# Nanobody against the Nucleotide excision repair protein of Pseudomonas otitidis

Target, Nucleotide excision repair protein (possibly one domain of it): MAPDIPQDEDERWEWVKYQLRTRGHSLAEVARRLGVSSAAVKNAKRQPYPRVERAIAALLELAPAQLWPERRHPTLGTTGPSTASNVRTTVASDEED

Starting binder, a nanobody numbered sequentially along the chain: QVQLQESGGGLVEAGGSLRLSCLGSGLISDFLLVGWFRQAPGKEREFVASISMRRGITNYADSVKGRFTISRDNAKNTVYLQMSSLKPEDTAVYYCAGTDENFDDVWGQGTQVTVSS

Every structure and every effect described here was computed by a prediction model; nothing was measured in a laboratory.

## CDR3 beside R33 and the A55–L59 helix

The first variant carried E101Q, a substitution in the binder's CDR3. Its predicted grip on the target neither tightened nor loosened, so the starting design stayed the baseline. E101 had met the target's R33, a helix residue, through a backbone hydrogen bond, and Q101 kept that bond. Because the contact came from the binder's backbone rather than its side chain, swapping a charged side chain for a neutral one of similar size probably mattered little. The pose did shift, and the binder's N59 lost its hydrogen bond to the target's Q66, with no clear effect on the overall prediction.

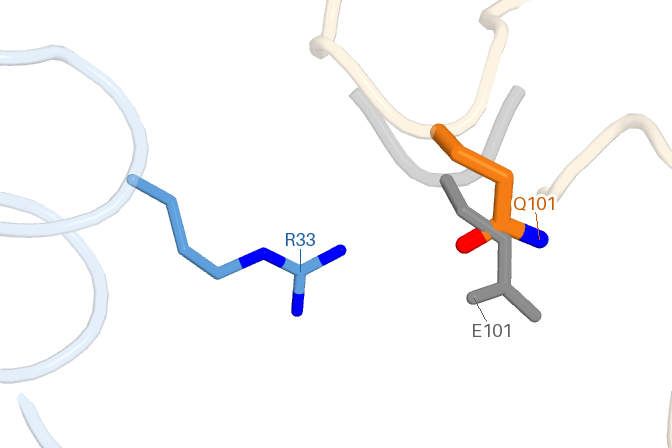
Close-up of E101Q, with the old side chain in gray, the new one in orange and the target's R33 in blue. Here and below, any dashes link polar atoms that lie close in one sampled model; the discussion ignores those that don't recur across predictions.

The next variant was F103A, also in CDR3 and also made on the starting design. The substitution was predicted to hurt binding, and the baseline did not change. F103 had rested against the target's R33, L34, A55 and L59, a mostly hydrophobic stretch of helix surface. With alanine there, the model no longer settled on a confident placement of the binder, so no new contacts can be read. The likely reason is size: alanine is hydrophobic too, but far too small to cover what the phenylalanine ring had covered.

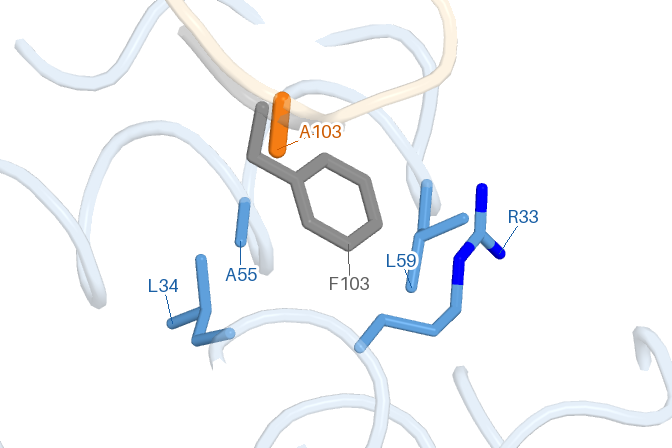
Close-up of F103A, laid onto the earlier design's pose, with the target's R33, L34, A55 and L59.

## The charged positions, R55 and D104

R55Q changed a CDR2 residue of the binder. The interface was predicted to be less stable after it, and the starting design remained the baseline. R55 had formed a salt bridge with E61, in a loop of the target, and had packed against it as well, despite sitting close to another positive charge, the target's R23. The variant gave no reliable pose. Glutamine is polar but uncharged, so it could not have replaced the salt bridge, which is the probable cost here.

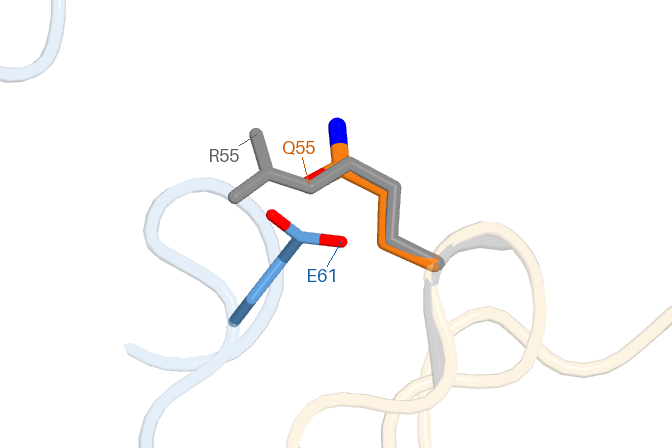
Close-up of R55Q, laid onto the earlier design's pose, with the target's E61.

D104K reversed a charge in CDR3. The predicted consequence was weaker binding than the baseline's, and the substitution was not kept. In the baseline, D104 had paired with the target's R51 in a salt bridge. Lysine would have set a positive charge near that arginine, and like charges repel, which plausibly explains the drop. The model offered no dependable placement for this variant, so the repulsion is inferred rather than seen.

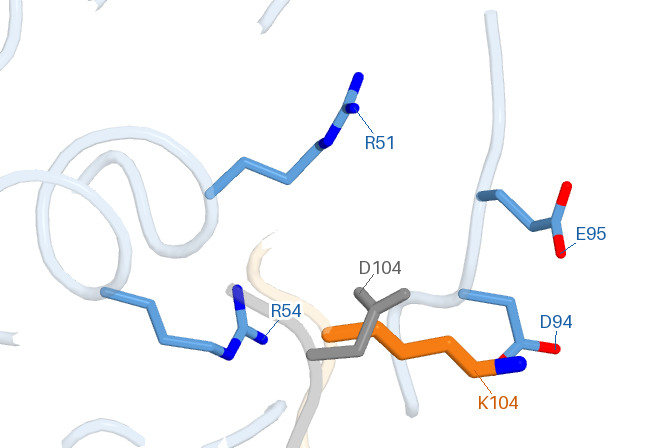
Close-up of D104K, with the target's R51, R54, D94 and E95.

R55Y+N59K altered two CDR2 positions at once, again on the starting design. The variant's predicted grip on the target loosened, and the baseline stood. R55 had supplied the salt bridge to the target's E61. N59 had made side-chain hydrogen bonds to the backbone of E61 and to Q66, and had packed on Q66. No trustworthy pose came back with both changes in place. Tyrosine has no charge to offer E61, in keeping with what was seen for R55Q, but the share owed to N59K cannot be separated out.

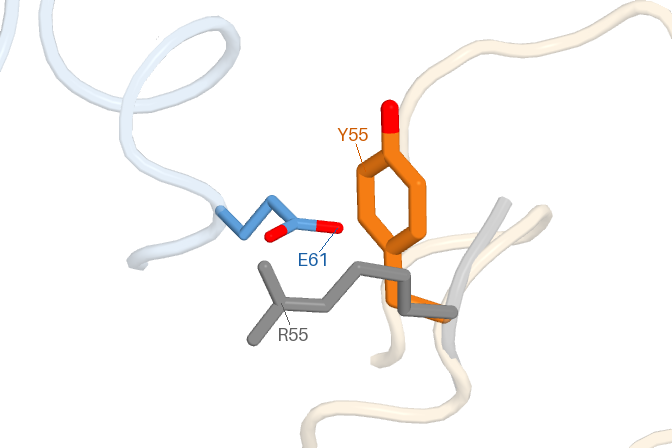
Close-up of R55Y, laid onto the earlier design's pose, with the target's E61.

D104Y returned to the CDR3 aspartate, this time with a large aromatic side chain. It was predicted to hurt binding, and the starting design was kept. The salt bridge between D104 and the target's R51 was again what stood to be lost, and the model again could not place the variant with confidence. Tyrosine and lysine differ greatly in character, yet neither carries the negative charge of aspartate. That shared lack is the simplest inference for both results.

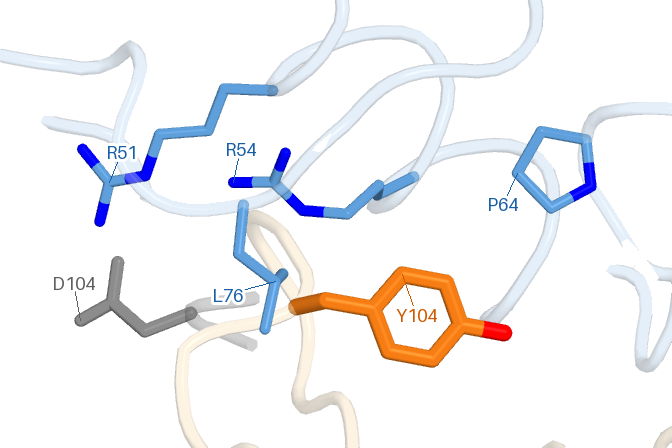
Close-up of D104Y, laid onto the earlier design's pose, with the target's R51, R54, P64 and L76.

## CDR1 and CDR2 around A58, Q66 and A63

L32A+N59S combined a CDR1 substitution with one in CDR2. The interface was predicted to be less stable than the baseline's, which therefore stayed in place. L32 had packed on the target's A58, and N59 had hydrogen-bonded to Q66 and to the backbone of E61. Both replacements were smaller than the originals, so lost reach is a reasonable guess. With no confident pose to inspect and no variant isolating either change, the blame cannot be divided.

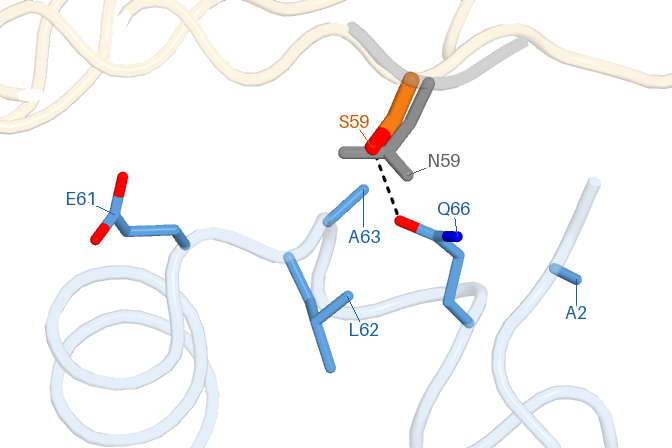
Close-up of N59S, with the target's A2, E61, L62, A63 and Q66.

S50G removed a small side chain from CDR2. The predicted consequence was weaker binding, and the starting design was carried on. S50 had made only marginal contact with the target's A63, so there was little obvious to lose. Glycine yielded no pose worth reading in detail. The recorded contacts do not explain the size of the effect; glycine's extra backbone freedom may have played a part, but nothing here shows it.

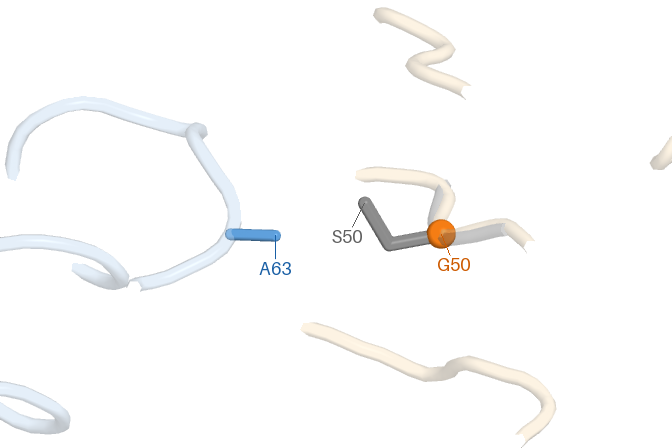
Close-up of S50G, laid onto the earlier design's pose, with the target's A63.

## CDR2 at Q66 and CDR3 at R54

N59T+D105Y paired a CDR2 substitution with one in CDR3. The variant's predicted grip on the target tightened, and it became the new baseline. T59 still packed on the target's Q66, though N59's hydrogen bonds were gone. D105 had held the target's R54 through a salt bridge and had touched L76; Y105 instead packed on R54 and T78. The pose moved, and the binder's L33 gained contacts with A58 and L62. A broad aromatic side chain can cover more surface than aspartate, which may have outweighed the lost salt bridge, but the two substitutions came together and neither can be given the credit.

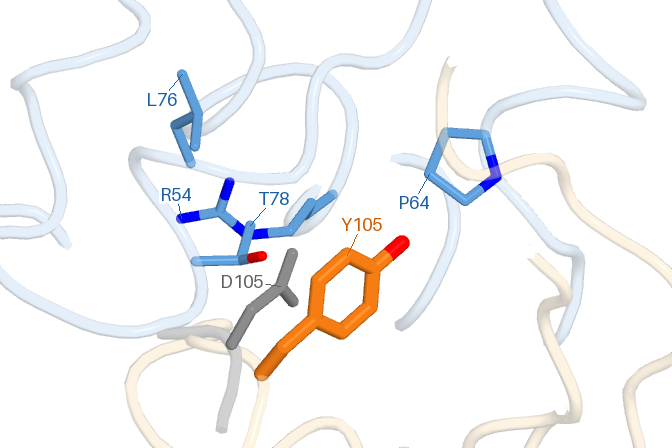
Close-up of D105Y, with the target's R54, P64, L76 and T78.

F103H was made on this new baseline, where F103 touched the target's R33, L34, A55, A58 and L59 and also formed a backbone hydrogen bond to R54. The substitution was predicted to hurt binding badly, and it was dropped. No confident pose was found. Histidine keeps an aromatic ring, but a smaller and more polar one. Taken with F103A, this suggests that the site called for a side chain both large and hydrophobic, and that aromaticity alone was not enough.

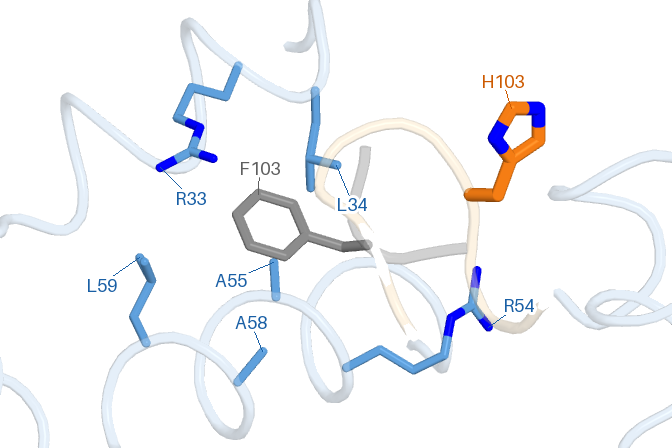
Close-up of F103H, laid onto the earlier design's pose, with the target's R33, L34, R54, A55, A58 and L59.

## The hydrophobic contacts of L33 and F103

L33M exchanged one hydrophobic CDR1 residue for another. The interface was predicted to be more stable than before, and the variant became the baseline. M33 touched the same target residues as L33 had: A58, E61 and L62. Elsewhere, the binder's framework residue F47 lost its contact with the target's A65. Methionine is longer and more flexible than leucine and may have fitted this surface better, but the contact pattern hardly changed and does not itself account for the gain.

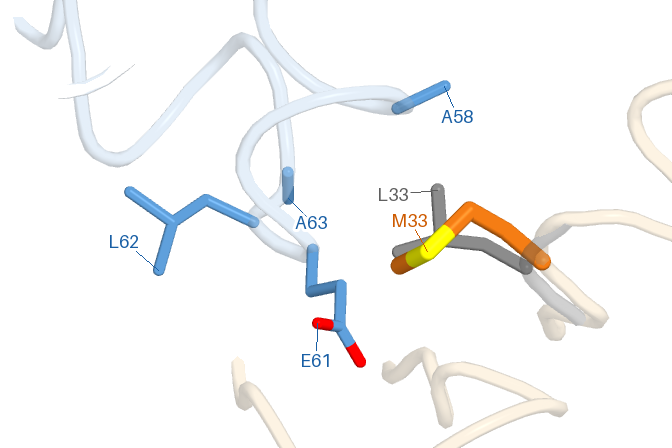
Close-up of L33M, with the target's A58, E61, L62 and A63.

F103Q tested a polar, uncharged side chain at the central CDR3 position, on the baseline that now held M33. The predicted consequence was much weaker binding, and the baseline was retained. Phenylalanine had still been covering the target's R33, L34, A55, A58 and L59. Glutamine is fairly long but polar, a poor match for the alanines and leucines there, and the model lost its confident placement.

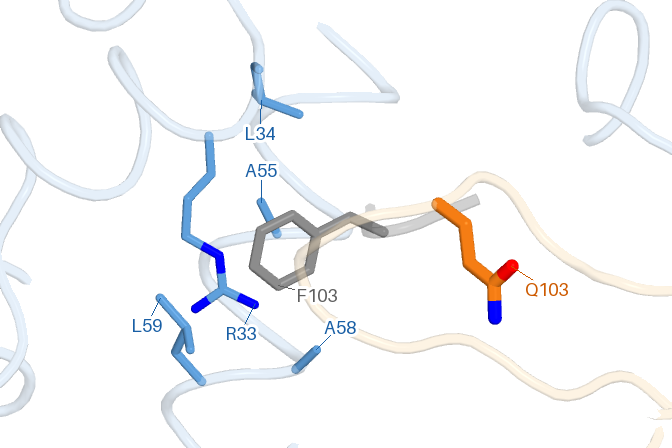
Close-up of F103Q, laid onto the earlier design's pose, with the target's R33, L34, A55, A58 and L59.

## CDR2 along E61, with CDR3 at its flank

I57V+Y105E changed one residue in CDR2 and one in CDR3. The variant's predicted grip loosened, so the baseline was unchanged. Here the new contacts could be read: V57 still packed on the target's E61, and E105 still packed on R54. The pose shifted, framework residue W107 of the binder gained a contact with the target's L76, and the binder's own R54 lost a salt bridge with the target's E61. That loss may have contributed, but the contacts do not settle the matter, and the two substitutions were not tested apart.

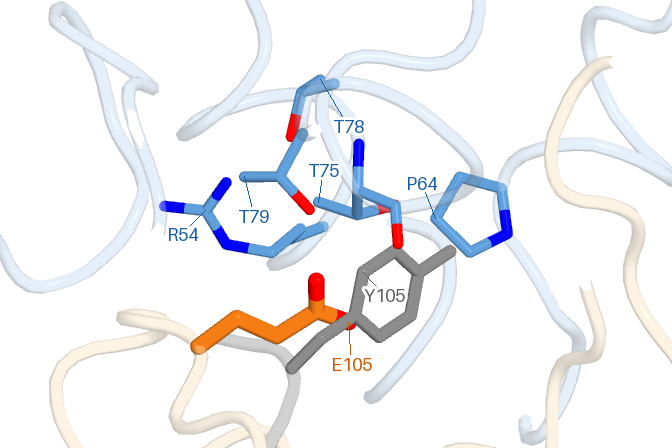
Close-up of Y105E, with the target's R54, P64, T75, T78 and T79.

S52R+T59I placed two new side chains in CDR2. Together they were predicted to hurt binding severely, and neither was kept. S52 had hydrogen-bonded to the target's E61 and packed against it, while T59 had packed on Q66. An arginine might look attractive opposite a glutamate, but it is far bulkier than serine and may not have fitted. The variant had no confident pose, and T59I may share the responsibility.

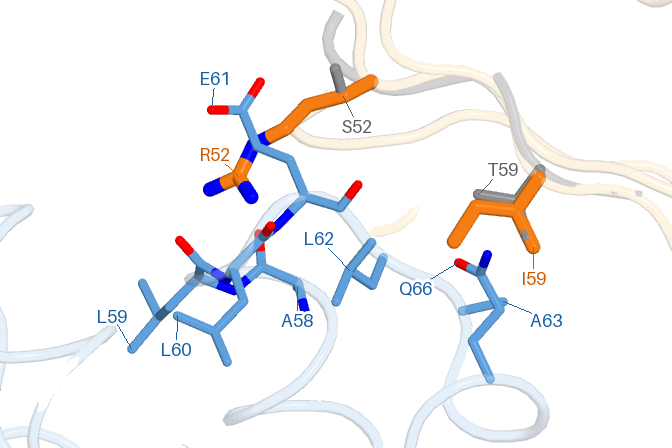
Close-up of S52R and T59I, laid onto the earlier design's pose, with the target's A58, L59, L60, E61, L62, A63 and Q66.

S52T made a much smaller change at the same CDR2 position. Even so, the interface was predicted to be far less stable than the baseline's, and the serine was kept. Threonine retains the hydroxyl group that can hydrogen-bond to a residue such as the target's E61, and adds only a little bulk. A confident pose was nevertheless lost. The inference is that space was tight around S52, which would also suit the result for S52R+T59I.

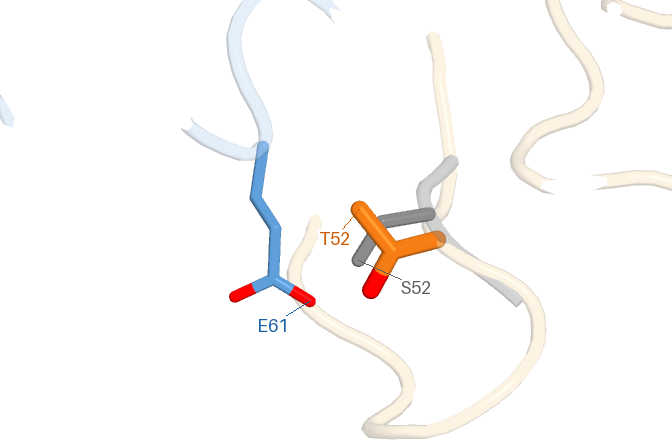
Close-up of S52T, with the target's E61.

F103E put a negative charge at the central CDR3 position. The predicted consequence was greatly weakened binding, and the baseline held. The target's R33 and R54 lay within reach of F103, so an acid might have been expected to find a partner. The model found no reliable placement. Whatever charge attraction was available apparently did not make up for the loss of a large hydrophobic side chain against A55, A58 and L59.

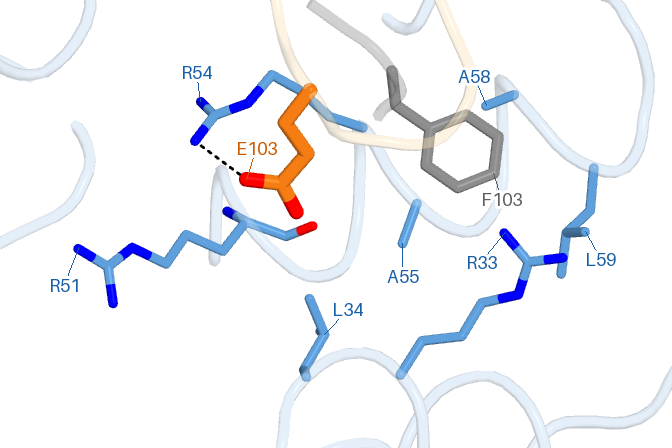
Close-up of F103E, with the target's R33, L34, R51, R54, A55, A58 and L59.

L32E+S52T joined a CDR1 substitution to the CDR2 threonine already seen. The variant's predicted grip on the target loosened greatly, and it was set aside. L32 had only grazed the target's A58 in this baseline, whereas S52 held its hydrogen bond to E61. No confident pose emerged. Since S52T alone had already brought a large drop, this variant says little about L32E, although a charged side chain has no evident partner in A58.

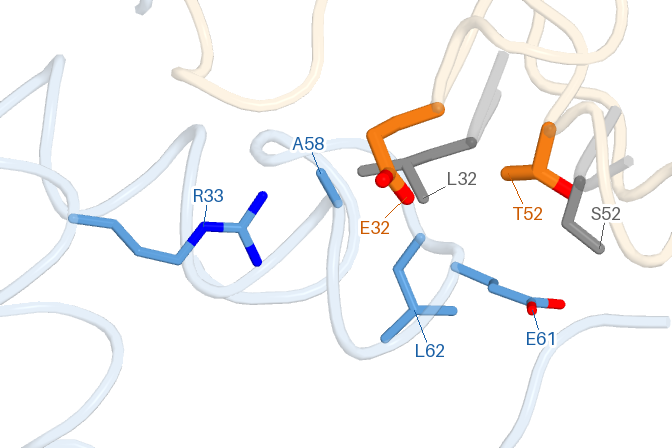
Close-up of S52T and L32E, with the target's R33, A58, E61 and L62.

## CDR2 at A63

S50F put a large aromatic residue at the CDR2 position that had earlier been tried as glycine. The substitution was predicted to help binding greatly, and it was carried forward. Where S50 had scarcely met the target's A63, F50 packed on it, and the added hydrophobic surface is the likeliest source of the gain. The pose shifted, and the binder's Y60 gained a backbone hydrogen bond to the target's Q66. Two salt bridges disappeared: the binder's R54 with the target's E61, and D104 with R51. The first had also gone in I57V+Y105E, so its loss cannot by itself decide the outcome.

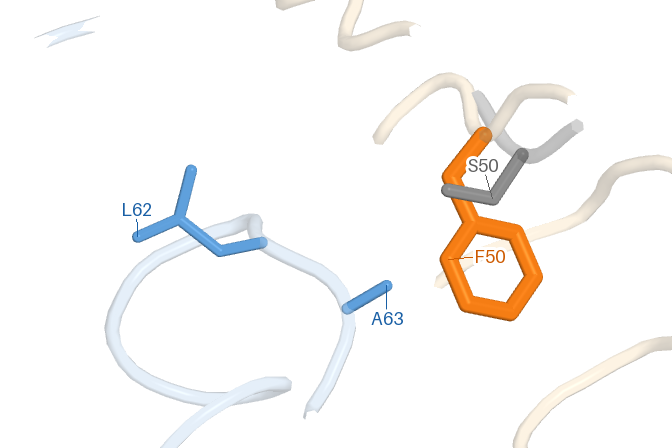
Close-up of S50F, with the target's L62 and A63.

## The final design

The S50F variant was the best design overall, and was predicted to bind far better than the starting design. It combined N59T, D105Y, L33M and S50F. In its confident predicted pose, D104 had found a new salt-bridge partner in the target's R54, and T59 made a hydrogen bond to Q66 while also packing on L62.

Final binder: QVQLQESGGGLVEAGGSLRLSCLGSGLISDFLMVGWFRQAPGKEREFVAFISMRRGITTYADSVKGRFTISRDNAKNTVYLQMSSLKPEDTAVYYCAGTDENFDYVWGQGTQVTVSS

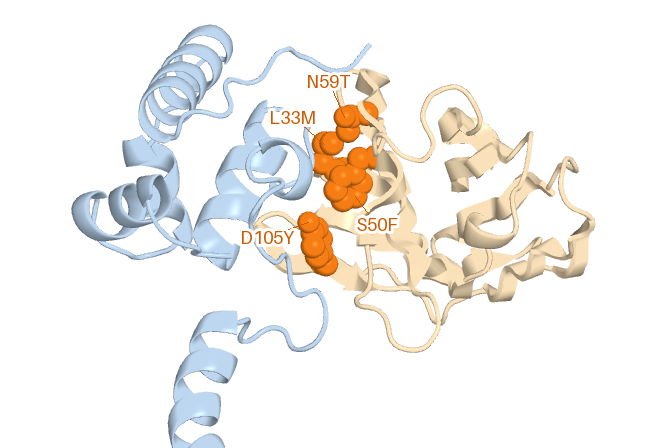
The whole final complex, with the target in pale blue, the binder in pale orange and the side chains that differ from the start as orange spheres.

## What this target wants from a binder

The predictions favored a large hydrophobic side chain at the centre of CDR3. F103 covered the target's A55, A58 and L59 between the arginines R33 and R54, and alanine, histidine, glutamine and glutamate were all predicted to do worse. Small size, added polarity and charge each appeared costly there.

Around that centre, charge had to match. At position 104, aspartate was favored beside the target's R51 and R54, while lysine and tyrosine were not. At position 55, arginine suited the target's E61 better than neutral glutamine did; tyrosine also did worse, though only in company with N59K. Position 101 was more tolerant, since its contact with R33 ran through the backbone and glutamine was about as good as glutamate.

In CDR2, serine was favored at position 52, next to E61. Threonine alone was already predicted to be very damaging, so extra bulk there is best avoided. Position 50 went the other way: phenylalanine against A63 was strongly favored over serine, and glycine was disfavored. In CDR1, methionine was modestly preferred to leucine at position 33, near A58 and E61, for reasons the contacts left open.

The remaining lessons are less certain. Threonine at 59 and tyrosine at 105 arrived together in a better design, so their separate worth is unknown, as is that of every other substitution tried at those two positions. Changes at 32 and 57 were likewise never tested alone. For a next design, the predictions favor keeping F103, D104, R55 and S52 and retaining F50 and M33, with positions 59 and 105 examined one at a time.